A site that mixes greasy side chains, charged groups and exposed backbone poses an awkward chemical problem: a binder has to cover the hydrophobic parts while giving each polar group it buries a partner to replace water. The site here belongs to the ATP-binding protein of a Streptococcus ABC transporter, and a 63-residue minibinder meets it mainly with two helices and a strand.

Target sequence: MKQVVAILPQENTVVADLKVNELLNFFQSIYLNSLSNQEIDVLLKFTDKQKEQLASKLSGGQKRLLSFVLALIGRPKILFLDEPTSAMDTSTRQHFWEVVDELKKNGVTIVYSSHYIEEVEHTADRILVLHKGELIRDTTPYAMRSEEQEKHFTIPLSYRAIVEDLPEATEIEIKQSALSFATKEASKVWQVLIHNGCTIEEIEVRNRTLLDSIFETVQE

Starting binder: SKIKELVRLIVEIVRKFAKLEDARRVVEETKDPEIKEILEEILEFLMEHPKRESFILFIKWIQ

Predicted structure:
Amino acid sequence: MKQVVAILPQENTVVADLKVNELLNFFQSIYLNSLSNQEIDVLLKFTDKQKEQLASKLSGGQKRLLSFVLALIGRPKILFLDEPTSAMDTSTRQHFWEVVDELKKNGVTIVYSSHYIEEVEHTADRILVLHKGELIRDTTPYAMRSEEQEKHFTIPLSYRAIVEDLPEATEIEIKQSALSFATKEASKVWQVLIHNGCTIEEIEVRNRTLLDSIFETVQE
Amino acid sequence: SKIKELVRLIVEIVRKFAKLEDARRVVEETKDPEIKEILEEILEFLMEHPKRESFILFIKWIQ
Repeated sequence: MKQVVAILPQENTVVADLKVNELLNFFQSIYLNSLSNQEIDVLLKFTDKQKEQLASKLSGGQKRLLSFVLALIGRPKILFLDEPTSAMDTSTRQHFWEVVDELKKNGVTIVYSSHYIEEVEHTADRILVLHKGELIRDTTPYAMRSEEQEKHFTIPLSYRAIVEDLPEATEIEIKQSALSFATKEASKVWQVLIHNGCTIEEIEVRNRTLLDSIFETVQE
Repeated sequence: SKIKELVRLIVEIVRKFAKLEDARRVVEETKDPEIKEILEEILEFLMEHPKRESFILFIKWIQ
């Protein structure tokens, strides 16, 4: 049997009644050109004792990693991963992403969902944001790094009229007597604010991050 | 390349997902049988996603 597509669904699909090594051997027998035992050992990093355990006795993170490795045994060309790291601790997540990077280098296409946003900029080549049934962003980490030249200003509400007249100011918002907005033209905006009496003590400026952009788009 | 065409079609399906009939047509009109099978799996994955109206999808591939 030749595998082209593998799917890792959100819930683990590991069969509870088999030892880990029995499950690995079964999956190896299904596919014409399966991963070797050595390749599996590098990916899974289980001890001989863990491989003798029933799969049902593994921790949630161990089950998730096992399910991921089982999906790879047939050497798929495409992976669909639904929140693949949700049950993993930090070190297991790092290992998982290292494996994904290696799979990409070997020509595998990976499509995945994740809510661990700090991982997005470093691990994806293309990012699609769906919100209320509409595709609202189709972007890349490079384009997002260009957007990180945006500054986020927070200033006294007394400057509202000035900011509302600035074409360079976007996403203007009022919260708790402060005015906030984003701009790609921070130097121009600052010159206008200084001209109208704004002082450095009244102003807060920060870089806008990928996290801010994506979460502001999809959060209610 | 074949991968580039696949990624283009994945994006098209996601763009049209709000109207499932249009997304299904992308799959139906795909001639390459291997690509078509892959697109069917992607469409099923999207339909079963727990937050199918609002989610973030990431793609990695050799460009």

All structures and binding changes here are computed predictions, not measurements. Each variant is built on, and compared with, the best one so far, called the working design.

When Glu53Leu is applied, binding is predicted to weaken sharply. Binder Glu53, in the loop before the strand, rests against target Lys132 and forms backbone hydrogen bonds with Lys132 and Gly133. Leucine could in principle keep those bonds, so this position may prefer a polar side chain, but the variant has no reliable modelled placement to confirm that.

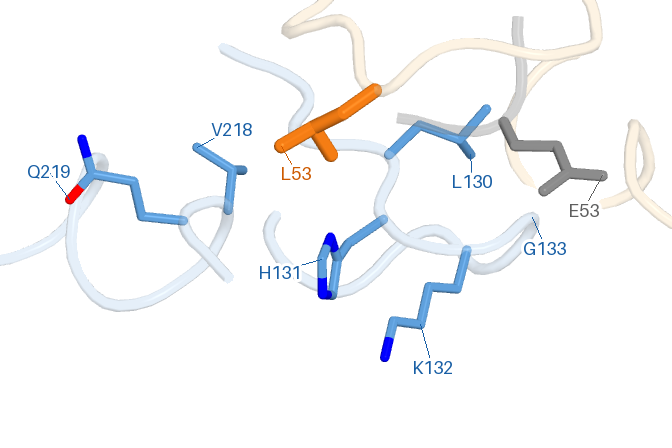
Glu53Leu overlaid on the working design's pose, with the old side chain gray, the new one orange and target residues, including His131, Lys132 and Gly133, blue. These views use one predicted model apiece and draw its polar contacts as dashes; the text goes by what most predictions agree on, which may be fewer bonds.

Against the working design, Leu57Val with Ile62Val is predicted to bind far worse. On the binder's strand, Leu57 touches target Val111 and pairs its backbone with Leu128, while Ile62, in the tail, lies against target Lys104 and Lys105. Shorter side chains may reach these partners poorly, but the complex is uncertain and neither mutation can be singled out.

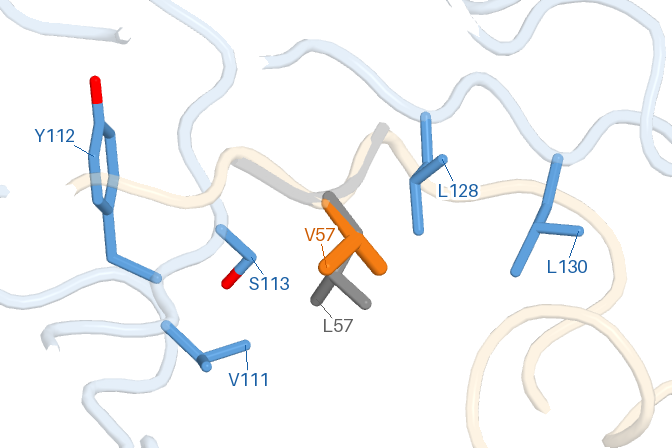
Leu57Val beside target Val111, Ser113, Leu128 and Leu130.

With Val14Met, the modelled complex seems much more loosely bound. Val14, on the binder's first helix, sits against target Leu128. Methionine is also hydrophobic but longer, so crowding is a plausible cause, although no dependable structure emerges.

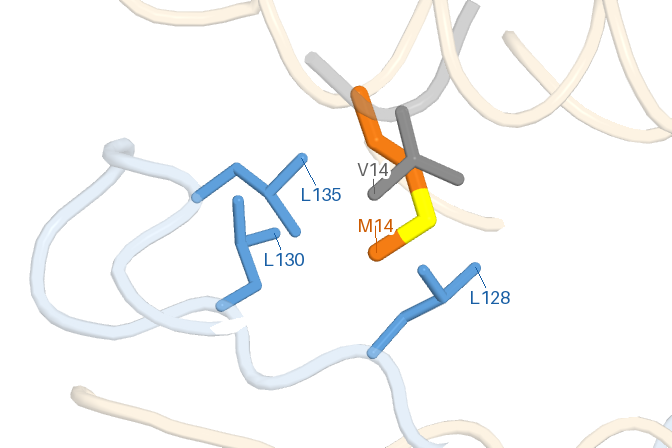
Val14Met near target Leu128, Leu130 and Leu135.

Changing the binder by Lys60Arg impairs predicted binding. Lys60 extends from the strand past target Val100, Ile110 and Tyr112 and forms a salt bridge with Asp101. Arginine keeps that bridge and the backbone bonds but trades packing against Ile110 for Ala124, and binder Glu53 stops leaning on target Lys132. Since the charge is unchanged, arginine's broader tip may simply fit less well.

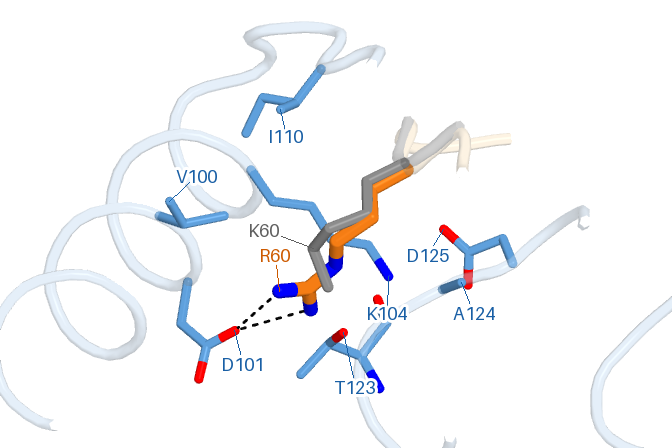
Lys60Arg among target Val100, Asp101, Lys104, Ile110 and Ala124.

All told, the variant carrying Arg15Phe and Leu57Pro is expected to bind far more weakly. Arg15, on the first helix, touches target Leu135 and forms a salt bridge with Asp138, which phenylalanine cannot do. Proline lacks the amide hydrogen used in strand pairing, and position 57 pairs with target Leu128. Either change could explain why the binder finds no convincing position.

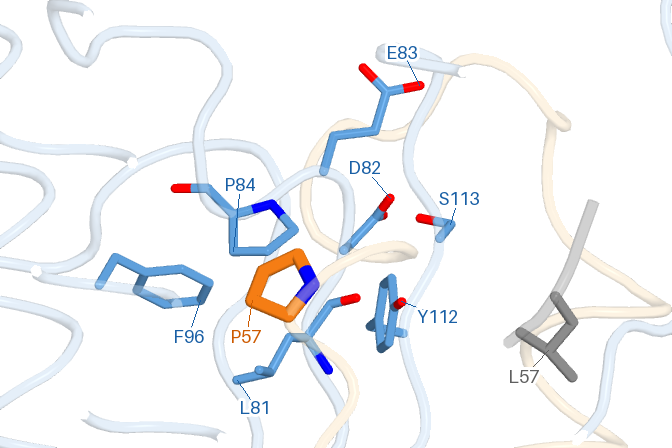
Leu57Pro overlaid on the working design's pose, with target Asp82, Glu83, Tyr112 and Ser113.

The form with Ile42Val and Ile62Leu is predicted to grip the target less tightly. On the third helix, Val42 still meets target Phe80, as isoleucine does. Position 62 shifts from target Lys104 and Lys105 to Gly107, and binder Lys60 loses its packing against target Thr123. A new salt bridge from binder Glu34 to target Lys77 apparently cannot compensate, though each mutation's share is unknown.

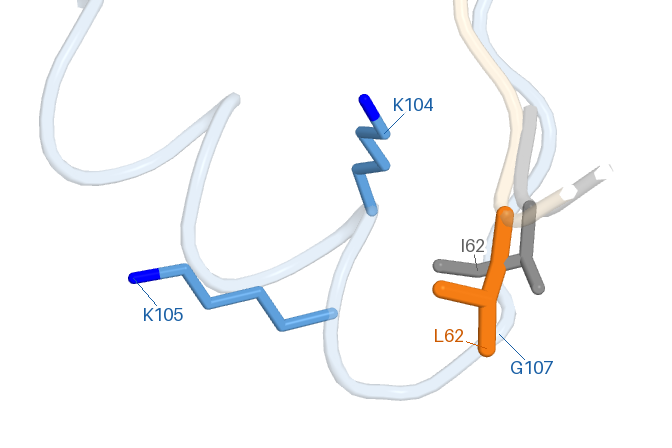
Ile62Leu near target Lys104, Lys105 and Gly107.

When Leu57Ile is applied alone, computed binding weakens greatly. Leucine's contacts with target Val111 and Leu128 give way to a complex too uncertain to interpret. Isoleucine is the same size but branches right beside the backbone, as valine does. Together with the valine and proline variants, this suggests that the position needs leucine's particular shape.

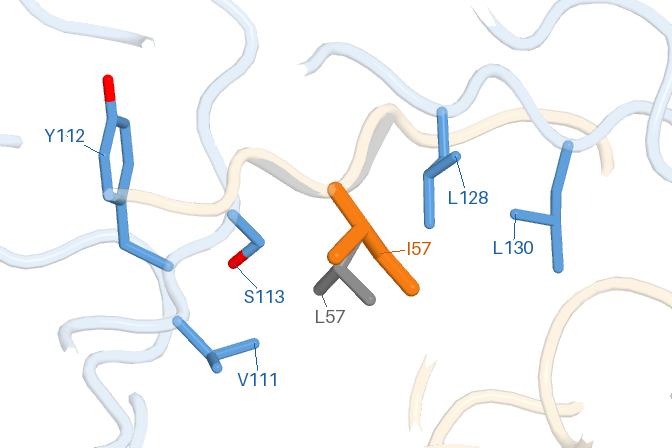
Leu57Ile beside target Val111, Tyr112, Ser113 and Leu128.

Compared with the working design, Phe58Gly is predicted to bind far better. Phe58, in mid-strand, presses against target Tyr112, Ser113, Ser114, Val120, Ala124 and Ile127. Glycine gives up all that packing and keeps the backbone hydrogen bond to Tyr112. Meanwhile binder Ile56 gains a backbone bond to target Ser114 and contact with Ile117, and binder Glu34 pairs with target Lys77, although some contacts with target Lys132 and Gly133 disappear. The ring may be acting as a wedge that stops the strand from settling. This variant becomes the working design.

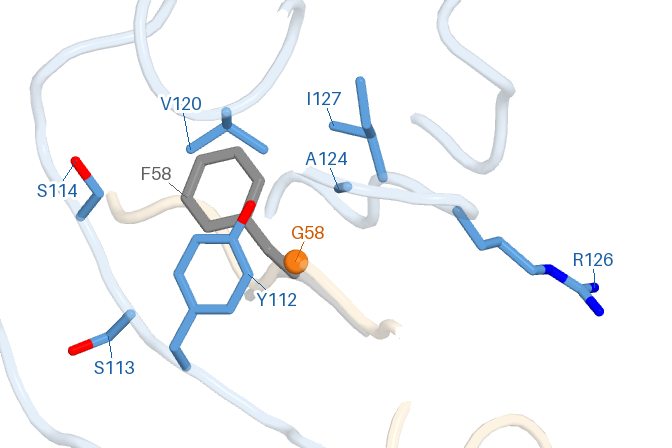
Phe58Gly among target Tyr112, Ser114, Val120, Ala124 and Ile127.

With Arg15Leu and Lys60Tyr, the modelled complex seems far more loosely bound. The two mutations remove the charges that pair with target Asp138 and Asp101, respectively, and the binder can no longer be placed reliably. Lost salt bridges or the bulk of tyrosine could be responsible.

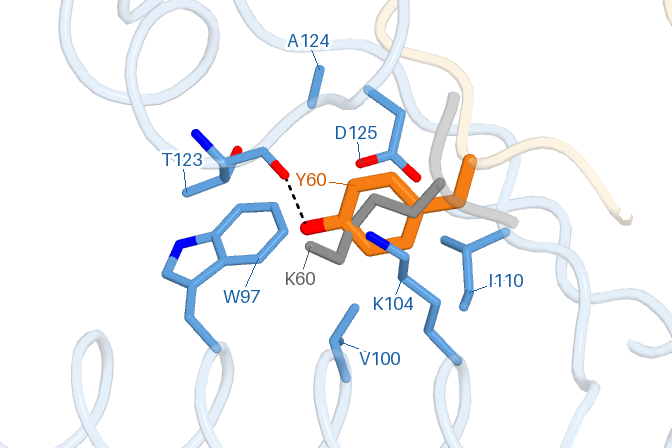
Lys60Tyr near target Trp97, Val100, Lys104 and Ile110.

Changing the binder by Glu41Ala and His49Val enhances predicted binding. Both sit on the third helix. Alanine keeps glutamate's contacts with target Val5 and Phe80, perhaps sparing that greasy patch a nearby charge. Valine gives up histidine's hydrogen bond to target Asp82 and finds no lasting partner, while binder Glu34 adds packing against target Lys77. The credit cannot be divided, and both mutations are carried forward.

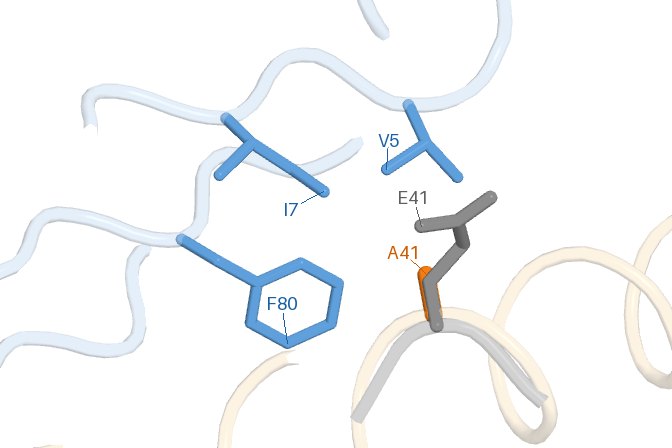
Glu41Ala beside target Val5, Ile7 and Phe80.

All told, the Ile3Ala variant is expected to bind about as well as the working design. Trimming this first-helix residue removes a contact with target Gly107, while binder Glu37 picks one up with target Val5. The isoleucine appears dispensable, but with no clear gain from replacing it, it stays.

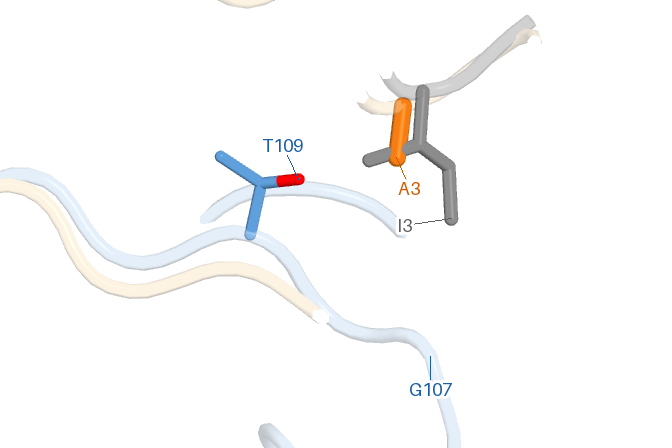
Ile3Ala near target Gly107 and Thr109.

The Pro50Ser form is predicted to grip the target more tightly. Neither residue makes lasting contact from this spot on the third helix, but its neighbours gain some: binder Val49 reaches target Ser113, Arg52 forms a salt bridge with target Glu83, and Glu53 settles against target His131. Removing proline's rigid ring may let the helix end and the following loop adjust. Ser50 joins the working design.

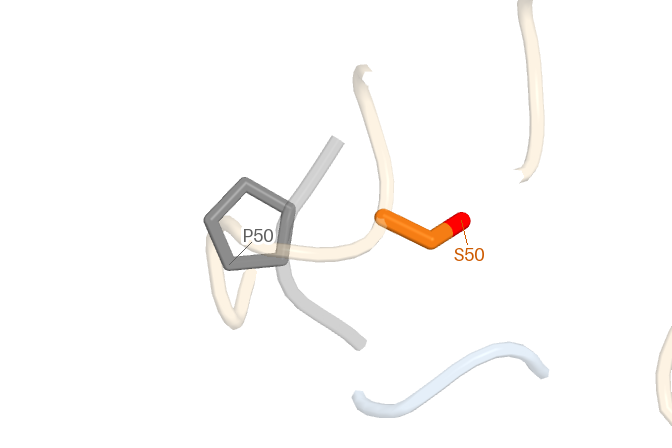
Pro50Ser, with no target residue close enough to draw.

When Phe55Gln is applied, binding is expected to weaken sharply. Phe55, on the strand, lies against target Leu130. Glutamine retains the backbone bond to Leu130 but loses that packing, instead touching target Ser113 and hydrogen bonding to Glu83 and the Ser114 backbone. The first helix's contacts also shift. The new polar bonds, which compete with water, probably cannot repay the lost hydrophobic contact.

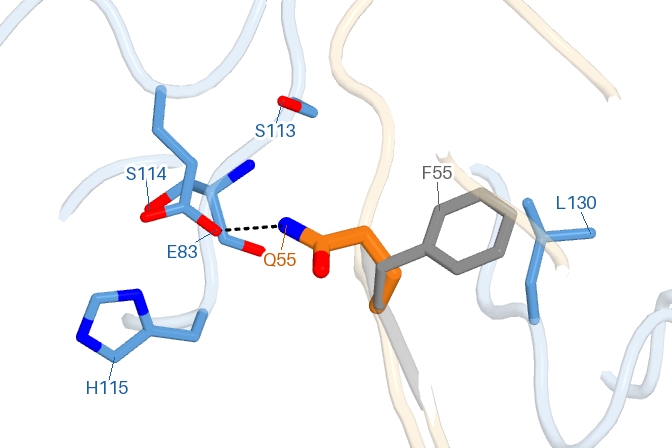
Phe55Gln among target Glu83, Ser113, Ser114 and Leu130.

Set against the working design, Glu53Gln is roughly equivalent in predicted binding and is not kept. By now Glu53 has a salt bridge to target Lys132. Glutamine loses this and the contact with His131, yet preserves the packing and backbone bond with Lys132. Taken with the leucine result, albeit on an earlier design, this suggests that polarity or shape matters more here than charge.

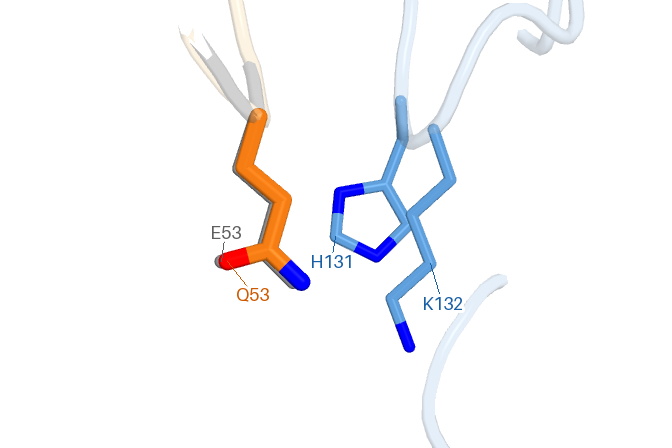
Glu53Gln beside target His131 and Lys132.

With Ala18Leu and Phe45Trp, the computed complex seems much more loosely bound. Leu18, in a loop, adds target Gly133 to alanine's contact with Glu134. On the third helix, Trp45 keeps target Phe80 and Asp82, loses Leu81 and spreads onto Val111, Tyr112 and Ser113. Binder Ile3, Ile10 and Glu34 each lose a contact, so the added bulk at either site may push the helices out of place.

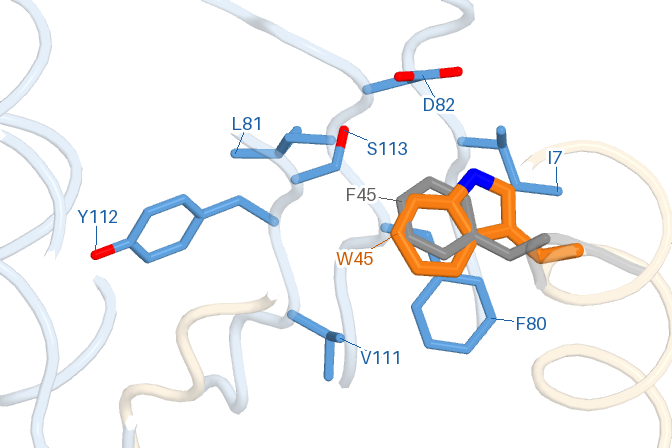
Phe45Trp near target Phe80, Leu81, Asp82, Val111 and Ser113.

Changing the binder by Ile35Leu has essentially no net effect on predicted binding. Neither side chain consistently touches the target from this third-helix position, which may be why the swap is tolerated. The working design keeps Ile35.

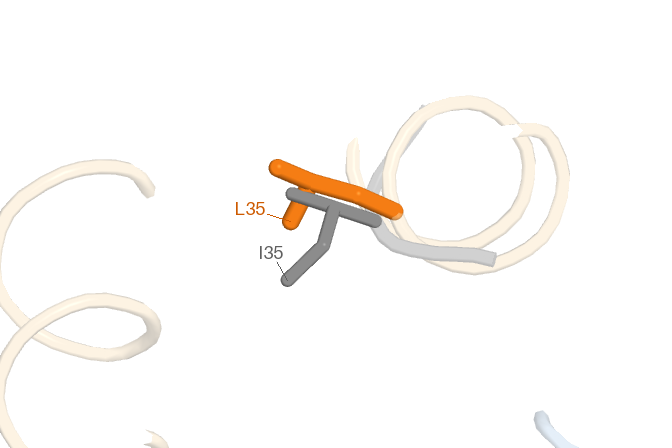
Ile35Leu, with no target residue near enough to show.

The best design overall carries Glu41Ala, His49Val, Pro50Ser and Phe58Gly. It is predicted to bind far better than the start, and its interface is modelled with confidence.

Final sequence: SKIKELVRLIVEIVRKFAKLEDARRVVEETKDPEIKEILEAILEFLMEVSKRESFILGIKWIQ

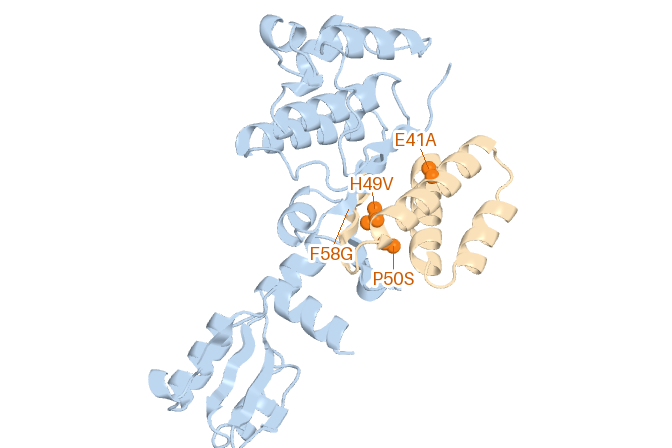
The final complex, with the target pale blue, the binder pale orange and the side chains that differ from the start as orange spheres.

For this target, the predictions favor a binder strand whose backbone pairs with two stretches of the target, Ile110 to Ser114 and Asp125 to Leu130. Along that strand they favor hydrophobic phenylalanine at 55 against target Leu130, leucine at 57, glycine rather than a bulky ring at 58, and a slender, positive lysine at 60 reaching target Asp101. The preceding loop does best with a polar residue at 53 and with serine replacing proline just before it, at 50.

On the helices, the favored design places compact Val14 against target Leu128, pairs Arg15 with target Asp138, and covers target Phe80 with nonpolar Ala41, Ile42 and Phe45, although only position 14 among these is tested alone. The predictions argue against branching beside the backbone at 57, a polar replacement at 55 and larger side chains at 14 or 60. They also warn against judging a side chain by how much it touches, since a small one that lets the backbone settle may serve better.